User: The target is a 3H domain-containing protein from Clostridium: MRAKGENIIATPDGYSLIEKNNRYRDVIVTKHSNEDLKREMEIIVKYGGIIEDVIISHSVYGEITGSIMVKNLNDLNKFLERYNSNDTIPLSMLTNGIHMHIISSIDKESMELIKKELKDEGFLI

The starting design is a 76-residue minibinder: QSRRRLRERFDWERVKRPLKQFLRAQIEQYEGMSERRKERLRNFLRRQFRKRIGLEDEDFDEIYREAEEEVRRERQ

Folding the sequences together gives this model.
Amino acid sequence: MRAKGENIIATPDGYSLIEKNNRYRDVIVTKHSNEDLKREMEIIVKYGGIIEDVIISHSVYGEITGSIMVKNLNDLNKFLERYNSNDTIPLSMLTNGIHMHIISSIDKESMELIKKELKDEGFLI
Amino acid sequence: QSRRRLRERFDWERVKRPLKQFLRAQIEQYEGMSERRKERLRNFLRRQFRKRIGLEDEDFDEIYREAEEEVRRERQ
């Protein structure tokens, strides 16, 4: 099965589709204090992770946070400003619970690095 | 597109466990509340999981029931 000089055949349409859908996605669940939220999210973006969704539920005050698409430290800082400013209830009451994140990464290796560091920090459950 | 079904976006076998762990935590938070409030929680979470991550109602109900049973067993 040797075809000298033939590369992987890609049409413009096929090539475009491959590039569009190449991110590895996972769901993670974390538990930590409110002051650790920034560090948790920093770990994710440090390895090139994108935080696509954050889901937080509280029995009295909780709202599930929608799509946020945090890709870097600048996005993270903007998210944290909105998160902190929209709340008349102390964030410690909302974030002492468990968070669910949908995250994506370039590949499986990056995702495993994210998970390992989150686990080492005691955030991953 | 915008909201694809979970099974089309994720490896279901990998994501079922963390989803169930999240649900167990929510169920535990409501344990002492009325059945009406628990039902409102379940309906709220079902809608959000469908909307945000594409989990079908049948799959949500299955893992929610499993989580309820696990929480009950651990309390004995």
């Amino acid at each position: 099965m040797r075809a000298k000089g033939e590369n992987i055949i890609a049409t413009p349409d096929g090539y475009s589709l491959i590039e569009k859908n190449n991110r590895y996605r996972d769901v993670i669940v974390t538990k930590h204090s409110n002051e650790d939220l920034k560090r948790e999210m920093e770990i994710i973006v440090k390895y090139g992770g994108i935080i696509e969704d954050v889901i937080i539920s509280h029995s009295v005050y909780g709202e599930i946070t929608g799509s946020i698409m945090v890709k870097n430290l600048n996005d993270l800082n903007k998210f944290l400003e909105r998160y902190n400013s929209n709340d008349t209830i102390p964030l410690s009451m909302l974030t002492n619970g468990i968070h669910m994140h949908i995250i994506s990464s370039i590949d499986k290796e990056s995702m495993e690095l994210i998970k390992k560091e989150l686990k080492d920090e005691g955030f991953l459950i | 597109q915008s909201r694809r079904r979970l099974r089309e976006r994720f490896d279901w076998e990998r994501v079922k466990r963390p989803l169930k762990q999240f649900l167990r935590a929510q169920i535990e938070q409501y344990e002492g509340m009325s059945e009406r409030r628990k039902e409102r929680l379940r309906n709220f979470l079902r809608r959000q999981f469908r909307k945000r991550i594409g989990l079908e109602d049948e799959d949500f109900d299955e893992i929610y029931r499993e989580a309820e049973e696990e929480v009950r067993r651990e309390r004995q």

How does it sit?

Expert: Every structure and binding outcome here is computed, not measured. Two binder helices lie across the target's strands. From the first, Val15, Leu19 and Phe22 cover a hydrophobic patch around target Val27, Val29, Ile98 and Met100, while Gln26, Gln29 and Tyr30 meet target Ser57 and Ser59. The second adds Phe49, Arg52 and Ile53, and the loop before the helices runs past target Arg25.

User: How would Q29I/F49S change engagement with the target?

Expert: It is predicted to weaken engagement, leaving no reliable pose. Binder Gln29 hydrogen-bonds to the backbone of target Ser59, which isoleucine's side chain cannot do, and serine is too small to replace Phe49 against target Met100. Either could be responsible.

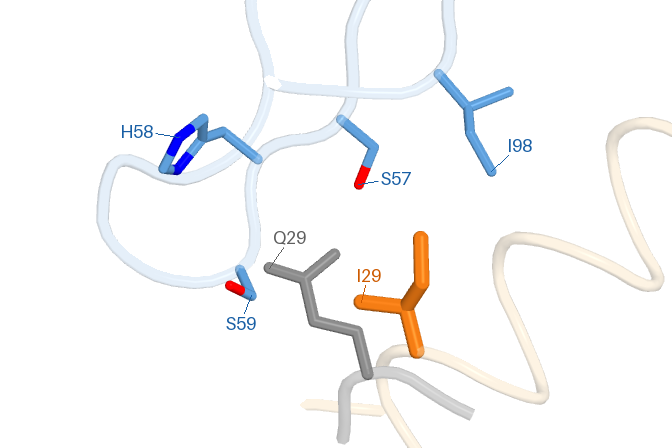
Q29I near target Ser57, His58, Ser59 and Ile98, with the old side chain gray, the new one orange and target residues blue. Dashes in these pictures mark polar contacts in a single prediction; a bond that most other predictions lack is treated as absent in the text.

User: Should R14Y/Q26R/Y30K bind worse than the parent sequence?

Expert: Yes, it is predicted to bind worse, with no dependable placement. It gives up binder Arg14's salt bridges to target Asp26 and Glu112, Gln26's hydrogen bond to target Ser57, and Tyr30's ring against target Ser59. Their effects cannot be separated.

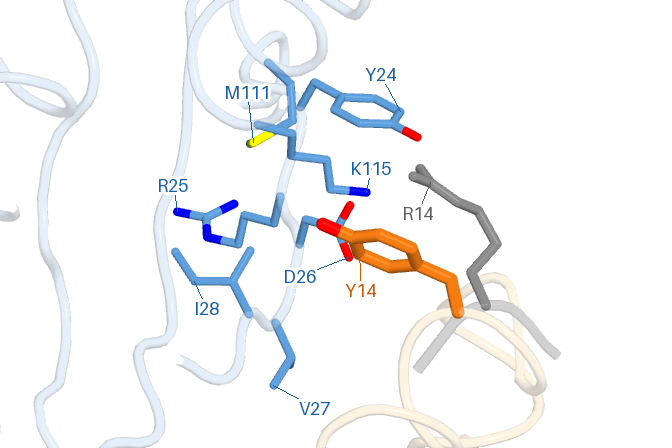
R14Y, laid onto the earlier design's pose, near target Tyr24, Asp26 and Lys115.

User: Does F22M make it bind better?

Expert: No, predicted binding is worse and the pose uncertain. Binder Phe22 sits among target Val29, Ile55, Ile98, His99 and Met100. Flexible methionine probably fills that site less well than a broad, rigid ring.

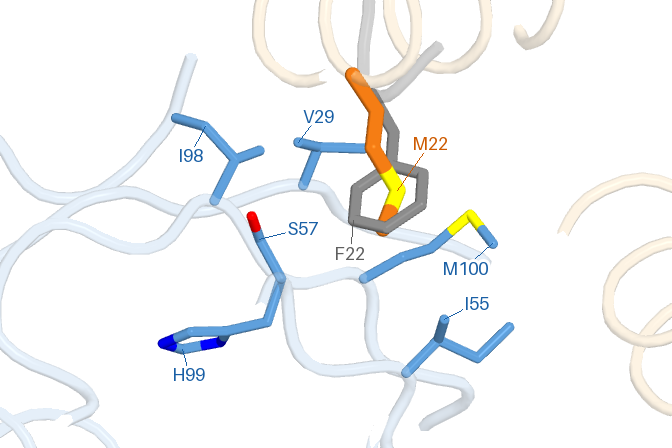
F22M among target Val29, Ile55, Ile98 and Met100.

User: Evaluate P18A/L19Y: better, worse or equivalent?

Expert: A worse binder by prediction, without a settled pose. Binder Pro18 only grazes target Val27 and Val29, while Leu19 rests on target Met100, where a bulkier, more polar tyrosine may fit poorly.

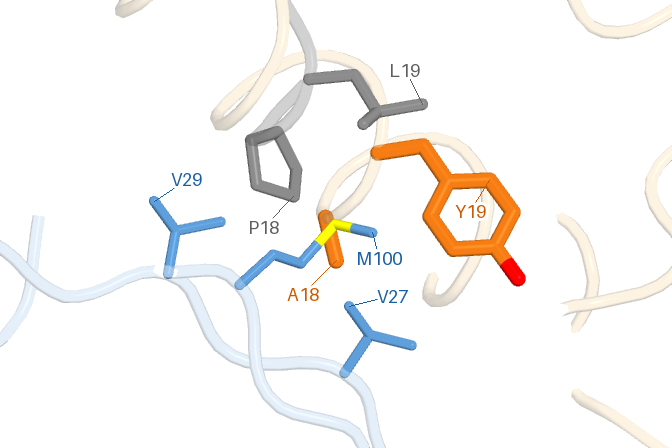
P18A/L19Y beside target Val27, Val29 and Met100.

User: Say whether R9G/Q29E hurts or helps.

Expert: It helps greatly in the prediction, and this mutant becomes the parent sequence. Binder Arg9 puts a positive charge beside target Arg25. Glycine removes that likely repulsion and forms a backbone-to-backbone hydrogen bond with Arg25, whose hold on the loop extends to binder Glu8. Binder Glu29 hydrogen-bonds to target Ser59, as glutamine does to its backbone.

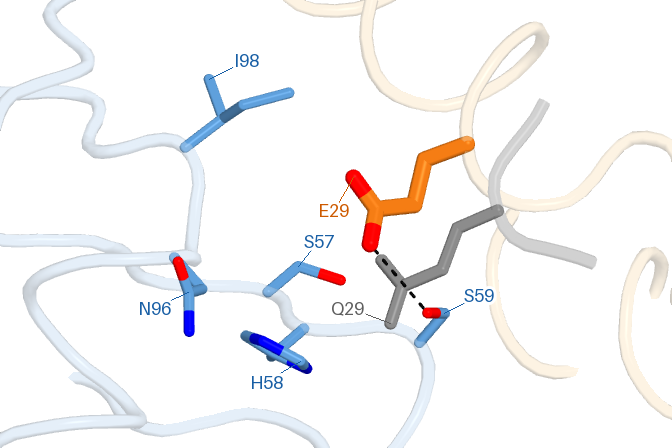
Q29E near target Ser57, His58, Ser59 and Ile98.

User: What would F22V/A25H/Y30F do to engagement?

Expert: Modelled engagement weakens sharply, and no trustworthy pose emerges. Valine shrinks binder Phe22 in the hydrophobic patch, and histidine may crowd target Ile98 where Ala25 fits. Phenylalanine lacks the hydroxyl of binder Tyr30, which now hydrogen-bonds to target Ser57 and the His58 backbone.

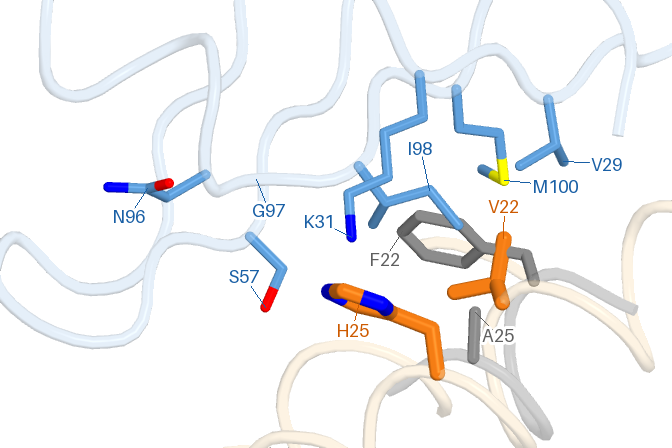
F22V/A25H near target Val29, Ser57, Ile98 and Met100.

User: Should P18A/E29N bind worse than the parent sequence?

Expert: Yes, far worse by prediction. Binder Ala18 still touches target Val27 as proline does, but the shorter Asn29 hardly reaches target Ser59 and loses Glu29's hydrogen bond. Binder Val15 and Leu19 also lose their hydrophobic contacts.

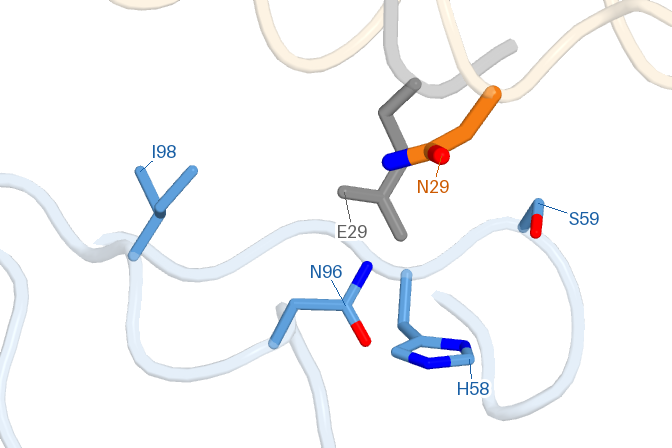
E29N near target His58, Ser59 and Ile98.

User: Does L19Y alone improve binding?

Expert: No, it is expected to bind far worse, with no credible placement. Binder Leu19 nestles against target Val27 and Met100, and the site seems to lack room for a phenol ring. This edit could by itself explain the earlier P18A/L19Y result.

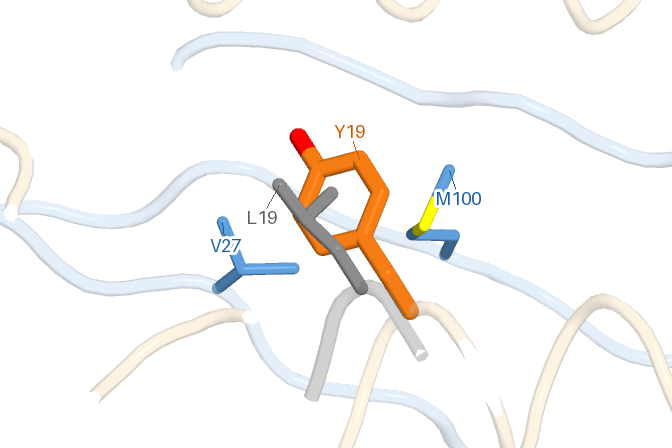
L19Y beside target Val27 and Met100.

User: Is E8F/F49M better, worse or equivalent?

Expert: Worse, as modelled. Binder Phe8 keeps Glu8's backbone bond to target Arg25, and Met49 meets target Met100 as Phe49 does. However, binder Gly9 loses its backbone bond and Leu19 leaves the hydrophobic patch, so the cost may be indirect.

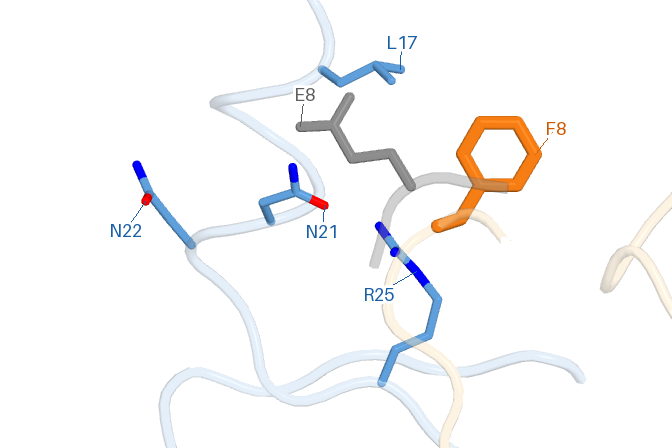
E8F near target Leu17, Asn21, Asn22 and Arg25.

User: Does E29Q hurt or help?

Expert: Neither, with predicted binding about the same, so Glu29 stays. Binder Gln29 trades the hydrogen bond to target Ser59 for bonds to the backbone of Ser57 and Ser59, suggesting that charge is unnecessary here. This mutant is the starting design plus R9G alone, so that edit appears to account for the earlier gain.

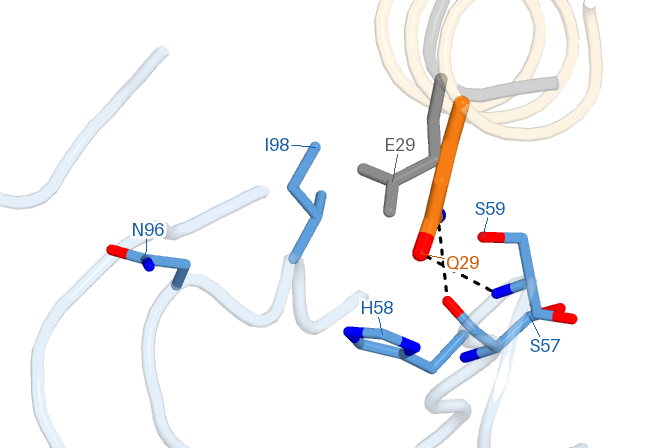
E29Q near target Ser57, His58 and Ser59.

User: How would G9L/F22M/Y30H change engagement?

Expert: It is computed to weaken engagement greatly, leaving the pose unresolved. Leucine may disturb binder Gly9's backbone pairing with target Arg25, and histidine is shorter than Tyr30, which reaches target Ser57 and His58. F22M is already unfavorable alone in the starting design.

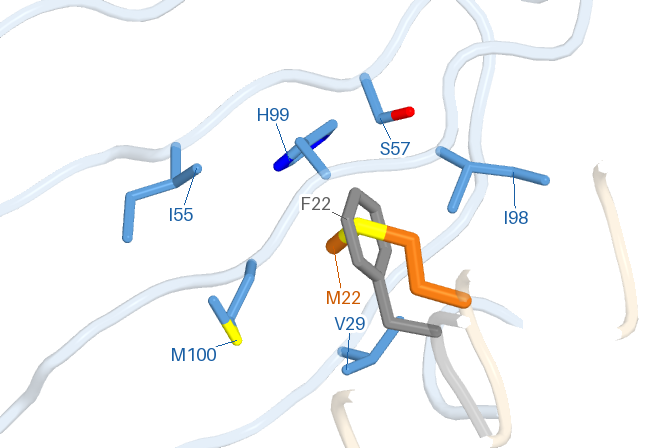
F22M among target Val29, Ile55, Ile98 and Met100.

User: Should E8P bind worse than the parent sequence?

Expert: No, it is predicted to bind better, and it is carried forward. Binder Pro8 keeps Glu8's backbone bond to target Arg25, and its ring may stiffen the loop in a suitable shape. Elsewhere, binder Tyr30 gains a hydrogen bond to target Glu63, while Phe44 leaves target Ile55.

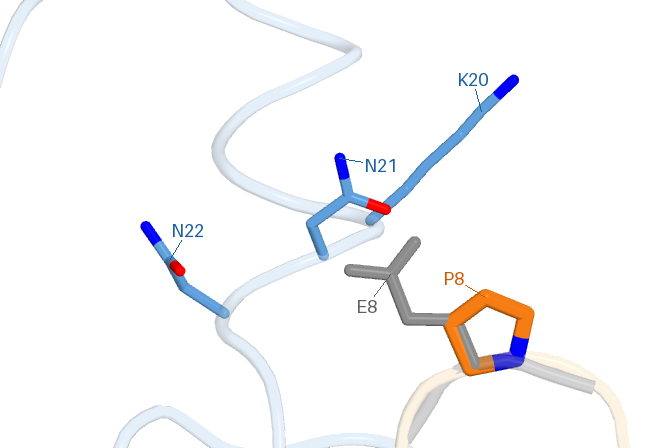
E8P near target Lys20, Asn21 and Asn22.

User: Does P18A/Q26N make it bind better?

Expert: No, predicted binding is far worse. Binder Ala18 retains proline's contact with target Val27, but Asn26 leans on target Ile98 in place of Gln26's bond to Ser57. The binder shifts, and Pro8 and Gly9 lose their bonds to target Arg25. Neither edit can be singled out.

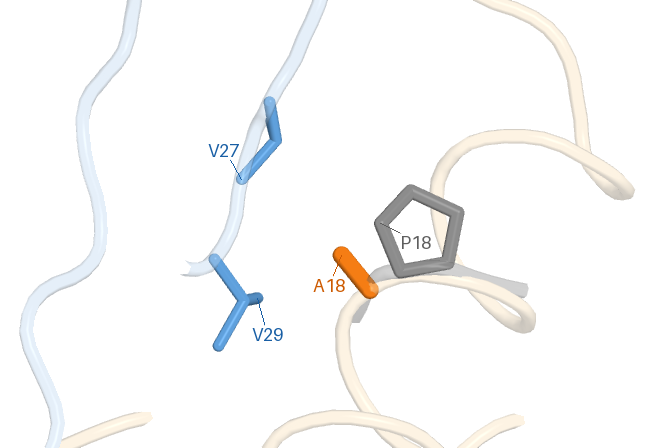
P18A beside target Val27 and Val29.

User: Evaluate Y30T/F44N/R52I.

Expert: A worse binder in the model. Binder Thr30 loses Tyr30's hydrogen bonds to target Ser57, His58 and Glu63, and Asn44 keeps only Glu63 of Phe44's contacts with target Glu63 and Thr65. Ile52 still lies against the strands but cannot make Arg52's salt bridge to target Asp53 or hydrogen bond to Thr65.

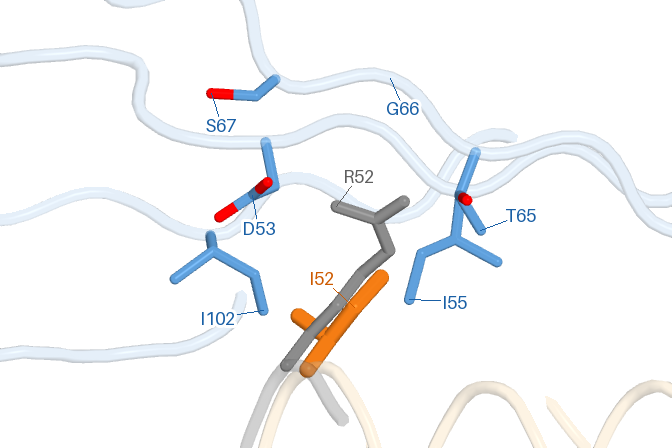
R52I near target Asp53, Ile55, Thr65 and Ile102.

User: Say whether R7F/Q21K hurts or helps.

Expert: It is predicted to hurt. Binder position 7 has no lasting target contact as either residue, and Lys21 keeps Gln21's hydrogen bond to the backbone of target Ile125 while also resting against that residue. The contacts do not explain the loss.

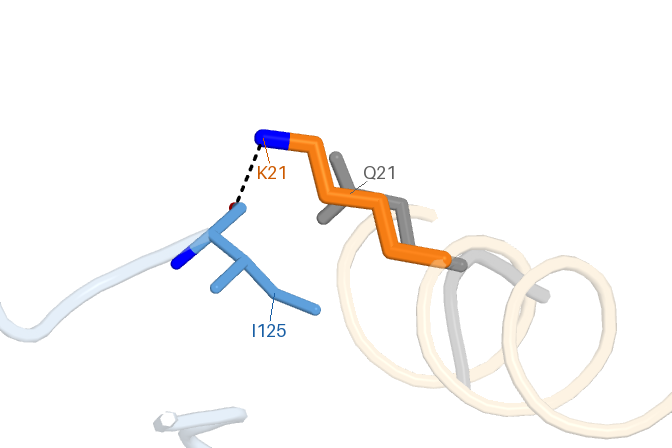
Q21K beside target Ile125.

User: How would R14S/L41A/Q48A change engagement?

Expert: It strengthens predicted engagement, giving a new parent sequence. Binder Ser14 gives up Arg14's salt bridges to target Asp26 and Glu112, but also its likely repulsion from target Lys115. Ala41 settles against target Glu63, which Leu41 only brushes, while Ala48 loses most of Gln48's contact with target Ile55 and Thr65. Smaller side chains may let the helices seat better, though no single edit can take the credit.

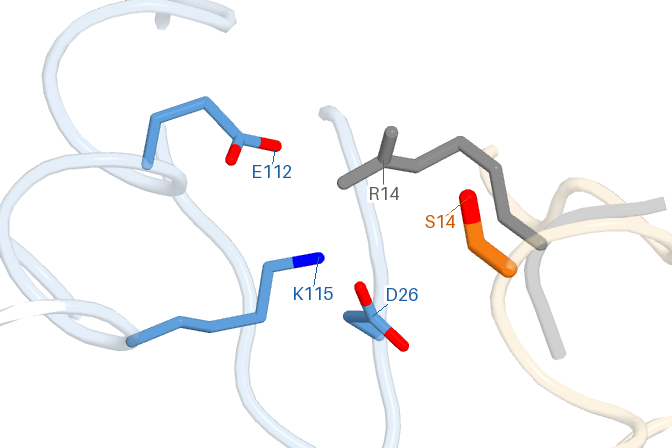
R14S near target Asp26, Glu112 and Lys115.

User: Should S14Y/V15F/Y30N bind worse than the parent sequence?

Expert: Yes, the prediction is far worse. Binder Tyr14 adds hydrogen bonds to target Asp26 and Lys115 that serine lacks, but Phe15 lies against target Arg25 and Asp26 instead of Val15's partner, Val27. Asn30 loses Tyr30's hydrogen bonds and only skims target Ser59. Binder Gly9 and Glu29 lose their hydrogen bonds too.

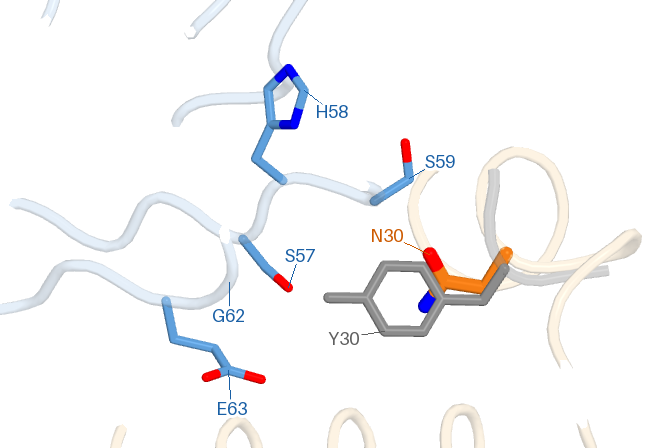
Y30N near target Ser57, His58, Ser59 and Glu63.

User: Which design is best overall?

Expert: The one carrying E8P/R9G/R14S/Q29E/L41A/Q48A, which has a confidently modelled interface and is predicted to bind far better than the start: QSRRRLRPGFDWESVKRPLKQFLRAQIEEYEGMSERRKERARNFLRRAFRKRIGLEDEDFDEIYREAEEEVRRERQ

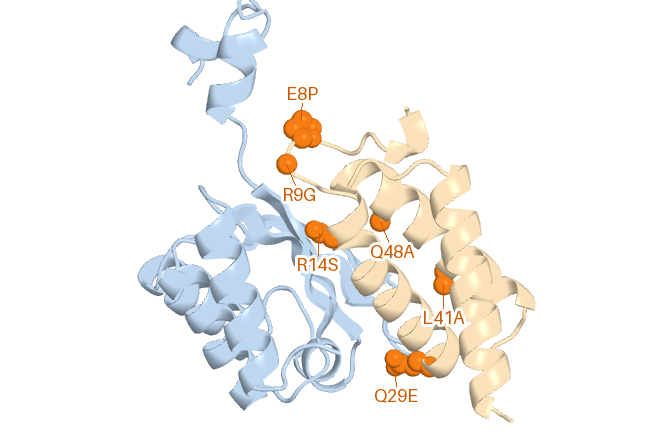
The final complex, with the target pale blue, the binder pale orange and side chains that differ from the start as orange spheres.

User: What does this target want from a binder?

Expert: The predictions favor a binder loop that pairs its backbone with target Arg25, using Pro8 and Gly9, without arginine at position 9. On the hydrophobic patch around target Val27, Val29, Ile98 and Met100, they favor binder Leu19 and Phe22, flanked by Val15, Pro18 and Ala25. Tyrosine at 19 and methionine at 22 are each disfavored alone.

Near target Ser57, Ser59 and Glu63, they favor glutamate or glutamine at binder position 29 and the hydrogen-bonding ring of Tyr30. On the second helix, Phe44, Phe49 and Ile53 cover the strands and Arg52 pairs with target Asp53, while small residues at binder positions 14, 41 and 48 are favored as a set. Replacing Tyr30 or Pro18, or shortening residue 29, looks best avoided, though that evidence comes only from combined edits.